Engineer: The target is the DNA replication protein DnaD from Paenibacillus, possibly a single domain of it: MTIDVSKPLAHDDGFARLPNILFRMYPLLDGFTLETAGLYGYLLSWRQNKADHAMYGMAWLRQADITAETGLSAFKIRQHTEVLRRYGLLNVTKSDRIANKLVYEPLEPLTYEEFRKTYWREEANIS

The starting design is a 92-residue minibinder: SIEFTGLTPEQARVVRGMAMLVLGRDPSKPPEDDSDPSVSIPDGNEYIYLSLSEVRKVKRNLEKAEDELLSKKNIKLALEALDKVEAAIEAQ

How does it sit?

Analyst: All structures and binding changes here are computed, with no measurement to confirm them. On the binder's first helix, Met18, Met20, Leu21 and Val22 cover a largely hydrophobic target patch of Met25, Leu28, Tyr112, Phe115, Arg116 and Trp120. Binder Asn61 and Leu70 also touch that tryptophan, while binder Leu69, Ser71 and Asn74 hydrogen-bond to the target backbone at Asp30, Leu28 and Pro27, respectively.

Engineer: What do N61F and N74F do together?

Analyst: They are expected to hurt badly. Binder Asn61, in helix 2, rests on target Trp120, and Asn74, in helix 3, bonds to the backbone of target Pro27. Phenylalanine's side chain cannot make that bond, but the design has no reliable placement, and neither mutation can be blamed alone.

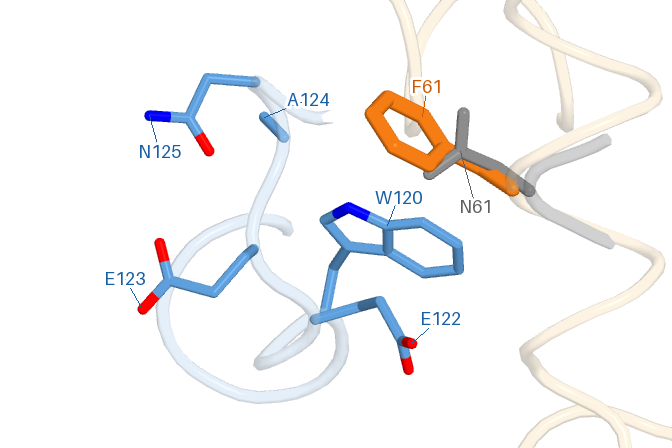
N61F near target Trp120 and Asn125, with the old side chain gray, the new one orange and target residues blue. Only one of the repeated predictions is pictured each time, with dashes for its possible hydrogen bonds; a bond that most other predictions lack is treated as absent in the text.

Engineer: And L21A, in helix 1?

Analyst: That is also expected to hurt greatly. Binder Leu21 nestles among target Met25, Phe115, Arg116 and Trp120. With alanine the docking becomes uncertain, probably because a methyl group fills too little of that space.

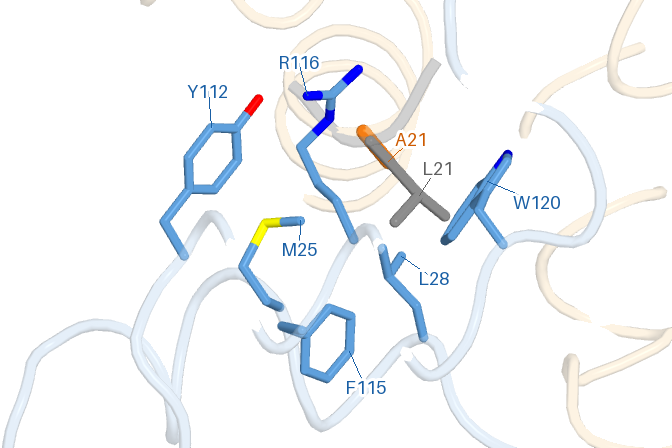
L21A among target Met25, Phe115, Arg116 and Trp120.

Engineer: What about M20P, next door?

Analyst: It is expected to hurt. The methionine lies against target Met25 and Tyr112, whereas the proline design has no dependable pose. Proline has less reach and lacks a backbone NH, so it may disturb both the packing and the helix.

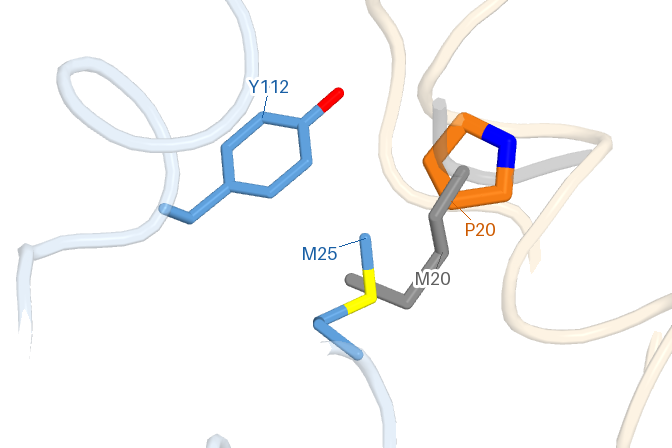
M20P beside target Met25 and Tyr112.

Engineer: Suppose M20D comes with L23F and K57S.

Analyst: The set is expected to hurt severely, and its position on the target is unresolved. Beforehand, binder Leu23 only grazes target Arg116, and binder Lys57 has no lasting contact. Putting a charged aspartate against target Met25 and Tyr112 is a plausible cost, though it is not isolated.

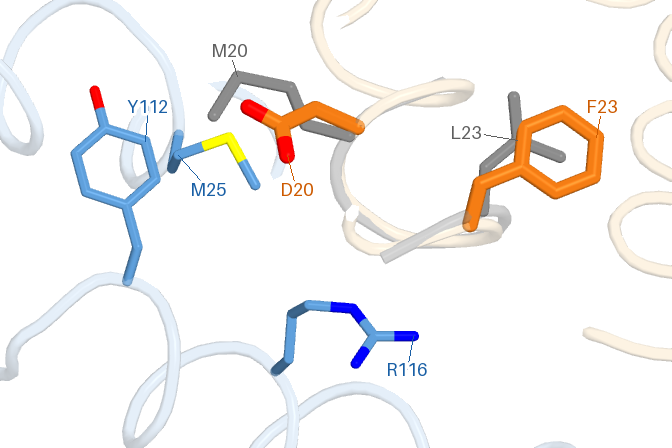
M20D and L23F with target Met25, Tyr112 and Arg116.

Engineer: And M20Y alone?

Analyst: This is expected to help, and it replaces the start as the incumbent, the best design so far. Tyrosine keeps the packing on target Met25 and Tyr112, and adds packing and a backbone hydrogen bond with target Arg116. A broad ring seems to span this surface better.

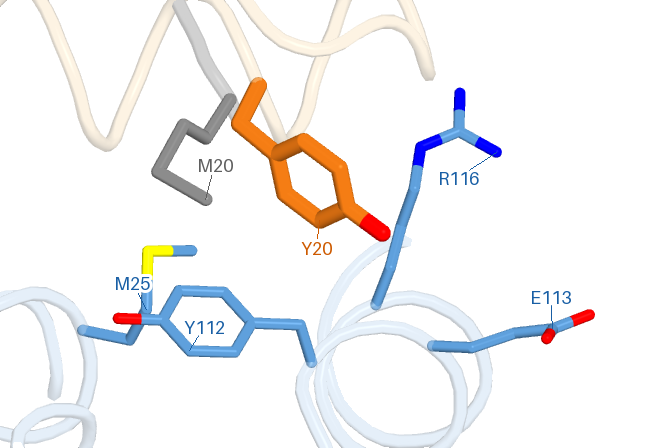
M20Y with target Met25, Tyr112 and Arg116.

Engineer: What if D34E and K64M are added?

Analyst: The pair is expected to help, and both carry forward. Binder loop position 34 has no stable contact either way, while position 64, in helix 2, goes from brushing target Asn125 to brushing Ile126. Elsewhere, binder Val22 and Asn61 gain contacts with target Asn125, and binder Arg60 bonds to the backbone of target Ser127. The benefit may be an indirect improvement around the target's tail.

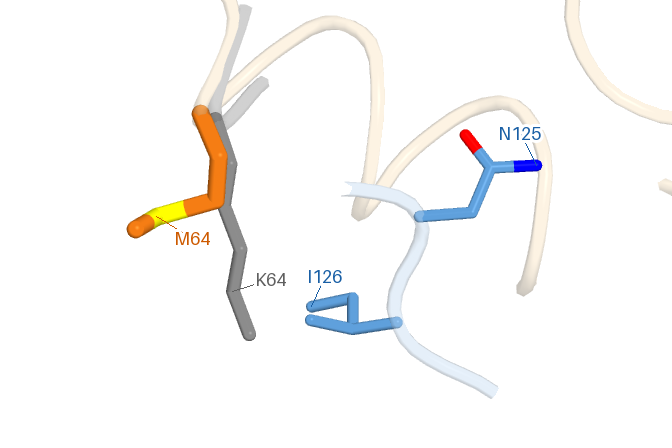
K64M near target Asn125 and Ile126.

Engineer: How does L21E fare?

Analyst: It is expected to hurt a great deal. Glutamate retains leucine's contacts with target Phe115, Arg116 and Trp120 but loses Met25 and Leu28. No salt bridge to the arginine appears, so the charge is probably buried with little compensation.

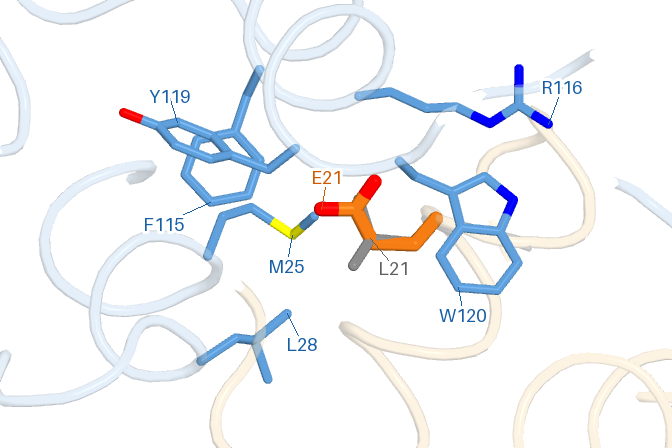
L21E among target Met25, Leu28, Phe115, Arg116 and Trp120.

Engineer: And Y20V?

Analyst: Valine is expected to hurt sharply. Of the tyrosine's target partners it keeps only Met25, giving up Tyr112 and Arg116. Binder Val22 and Asn61 also lose their tail contacts. The short, branched side chain apparently cannot cover the patch.

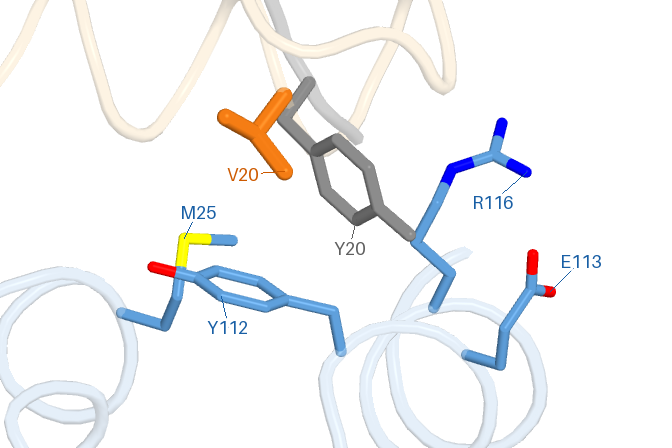
Y20V with target Met25, Tyr112 and Arg116.

Engineer: What about E34D with K57E?

Analyst: Together they are expected to hurt. Binder position 34 still has no steady partner, and position 57, in helix 2, stops skimming target Asn125 and Ile126. The three tail contacts gained with D34E and K64M disappear although binder Met64 remains. Either mutation could be responsible.

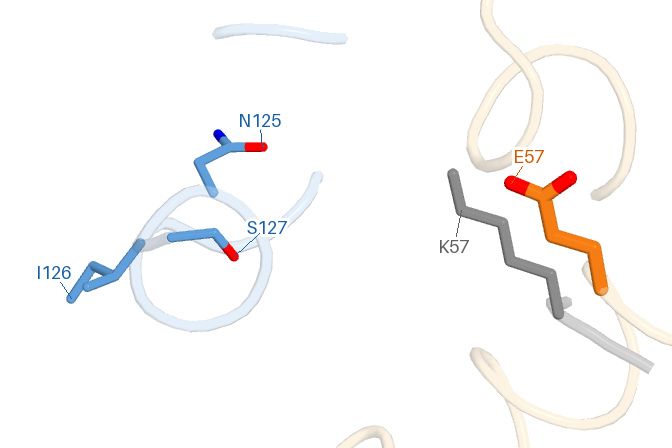
K57E near target Asn125, Ile126 and Ser127.

Engineer: Take Y20M, K57E and N61K together.

Analyst: That design is expected to hurt binding. Binder Lys61 stays on target Trp120 and gains a salt bridge to Glu122, but drops the asparagine's contacts with Asn125 and Ile126. Binder Met20 lacks the ring's hold on target Arg116, and binder Val22, Glu57 and Arg60 lose tail contacts. The new charge pair seems insufficient to offset these losses.

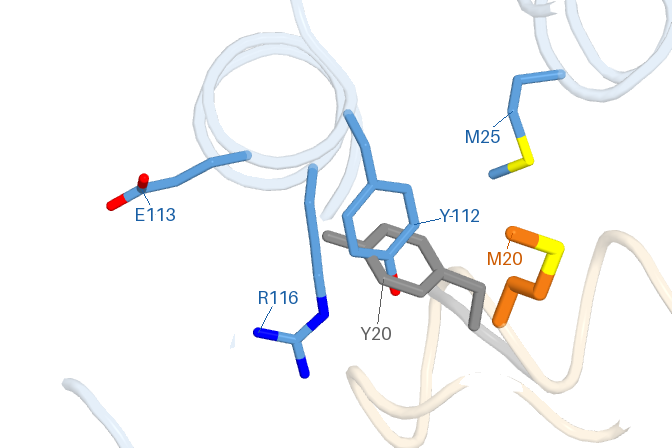
Y20M with target Met25, Tyr112 and Arg116.

Engineer: What comes of G17V, E46D and S71A?

Analyst: They are expected to hurt heavily, leaving no trustworthy pose. In the incumbent, Gly17 in helix 1 lies just against target Arg24, Met25 and Leu28, and Glu46 in strand 3 grazes that arginine. Binder Ser71 bonds to target Leu28 through its backbone, which alanine could also do. Crowding by valine is possible, but the effects cannot be separated.

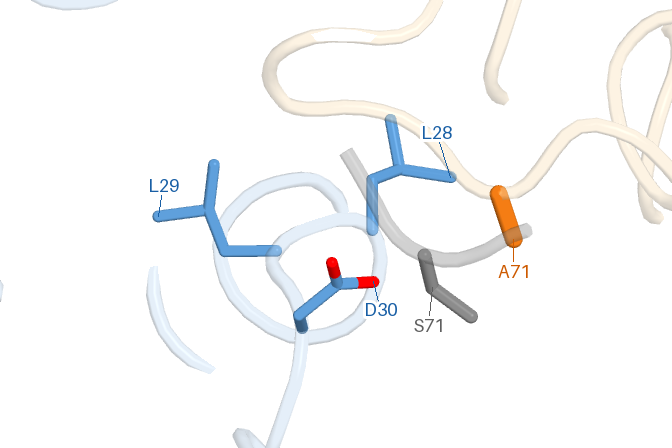
S71A beside target Leu28, Leu29 and Asp30.

Engineer: And G17E, V22S and R60F?

Analyst: These too are expected to hurt badly, and the new contacts are uncertain. Binder Val22 packs against target Trp120 and bonds to Arg116 and Asn125, while binder Arg60 engages target Ile126 and Ser127. Serine offers less nonpolar surface, phenylalanine lacks arginine's hydrogen-bond donors, and glutamate adds bulk and charge where glycine has neither. Any of these could matter.

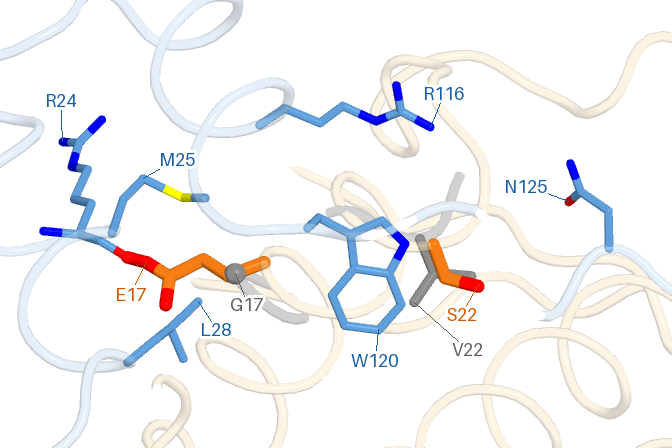
V22S and G17E with target Arg24, Met25, Leu28 and Trp120.

Engineer: How about L23W with L69H?

Analyst: The combination is expected to hurt greatly. Yet binder Trp23 still just brushes target Arg116, and binder His69 preserves the backbone bond to target Asp30 and the packing on Tyr119. Local contacts do not explain the result, though binder Val22, Arg60 and Asn61 all lose hydrogen bonds to the tail.

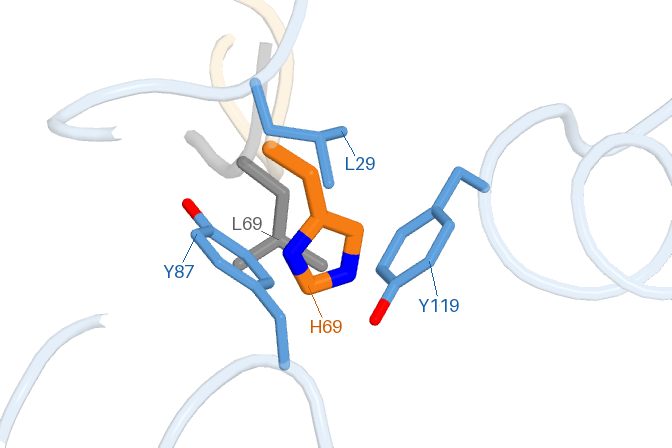
L69H near target Leu29, Tyr87 and Tyr119.

Engineer: What does G24E do, in the loop after helix 1?

Analyst: It is expected to hurt. Glycine hardly reaches target Arg116, whereas glutamate packs against it and forms a salt bridge. However, it also approaches target Glu122. That repulsion, or the loss of glycine's backbone freedom, may outweigh the gain.

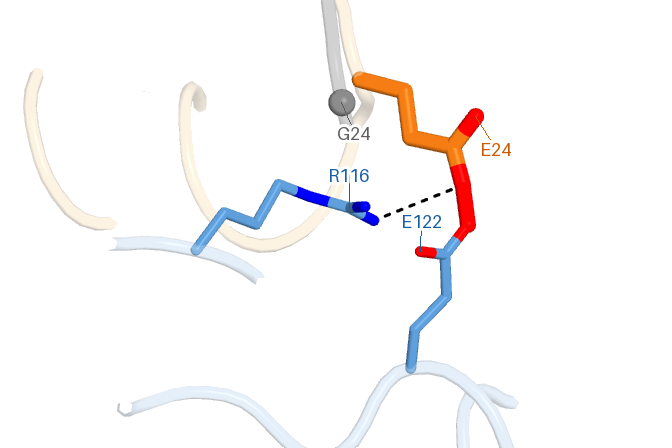
G24E with target Arg116 and Glu122.

Engineer: And Y20F, M64A and L69P?

Analyst: The trio is expected to help and becomes the incumbent. Binder Phe20 keeps all the tyrosine's contacts, suggesting the hydroxyl is dispensable, and binder Ala64 still grazes target Ile126. Binder Pro69 holds on to target Asp30 and Tyr119, adds Tyr87, and may stiffen its own loop. Target Trp120 gains binder Glu68 as a neighbour and loses Leu62. No single mutation can take the credit.

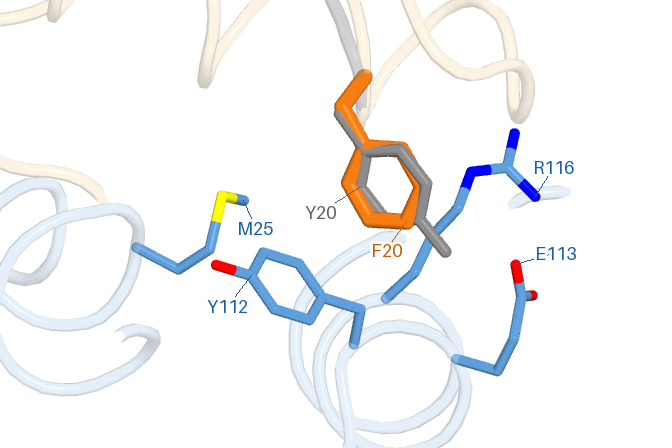
Y20F with target Met25, Tyr112 and Arg116.

Engineer: What happens with L21Y?

Analyst: Tyrosine here is expected to hurt severely. It adds contacts with target Met25 and Tyr119 but stops packing on Arg116, keeping the backbone bond. Other contacts are reshuffled: despite some gains, binder Val22 and Asn61 lose target Asn125, and binder Ala65 leaves target Trp120. The ring may be too large to fit without shifting its surroundings.

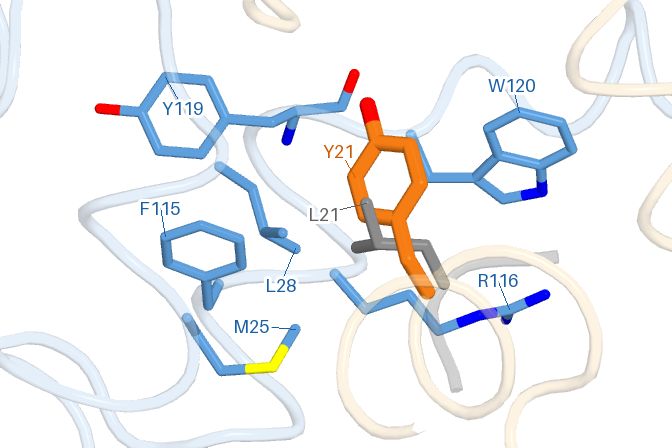
L21Y among target Met25, Phe115, Tyr119 and Trp120.

Engineer: And L21I, E46R and R60P?

Analyst: They are expected to hurt. Isoleucine keeps leucine's contacts, but binder Arg46 turns the incumbent's salt bridge with target Arg24 into a meeting of like charges. Binder Pro60 trades a hydrogen bond to target Ser127 for packing on Ile126 and may strain helix 2. Binder Phe20 also loses its bond to target Arg116. Each mutation's share is unclear.

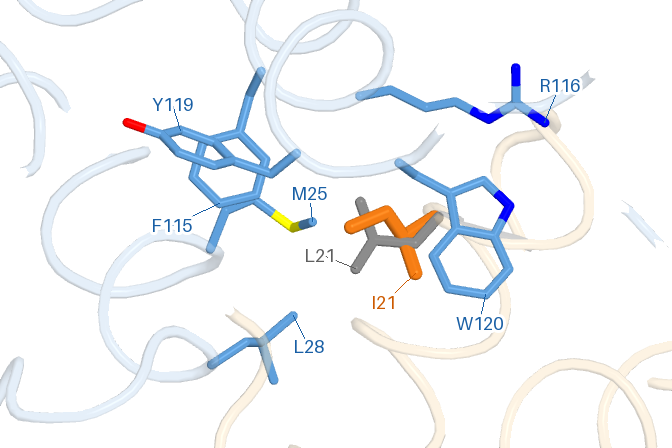
L21I among target Phe115, Arg116 and Trp120.

Engineer: Which design is best overall?

Analyst: The one carrying M20F, D34E, K64A and L69P, which together are expected to help greatly relative to the start. Its interface is predicted with confidence, and its sequence is: SIEFTGLTPEQARVVRGMAFLVLGRDPSKPPEDESDPSVSIPDGNEYIYLSLSEVRKVKRNLEAAEDEPLSKKNIKLALEALDKVEAAIEAQ

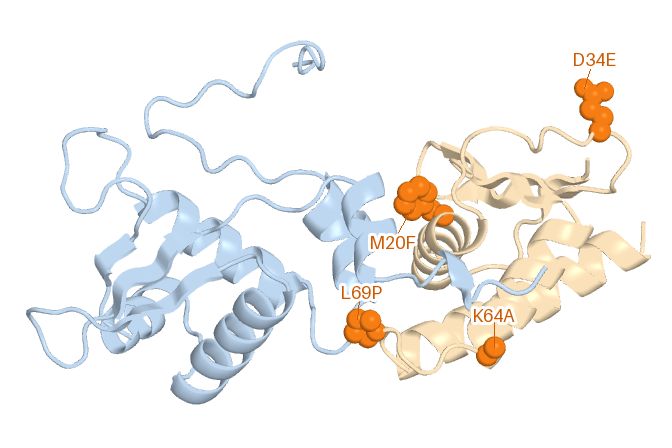
The final complex, with the target pale blue, the binder pale orange and side chains that differ from the start as orange spheres.

Engineer: So what does this target want from a binder?

Analyst: The predictions favor a closely fitted hydrophobic centre: an aromatic ring at binder position 20 across target Met25, Tyr112 and Arg116, and leucine at 21 against target Phe115 and Trp120. Around it, they favor binder Val22, Arg60 and Asn61 hydrogen-bonding to the target's tail, and an acid at 46 facing target Arg24. Binder Pro69, Leu70, Ser71 and Asn74 supply packing and hydrogen bonds along target Pro27 to Asp30. Support for these outer positions comes only from contacts and grouped mutations.

The predictions disfavor valine or proline at binder position 20, alanine, glutamate or tyrosine at 21, glutamate at 24 and, less certainly, replacing Gly17. Extra contacts or a new salt bridge alone do not ensure better predicted binding.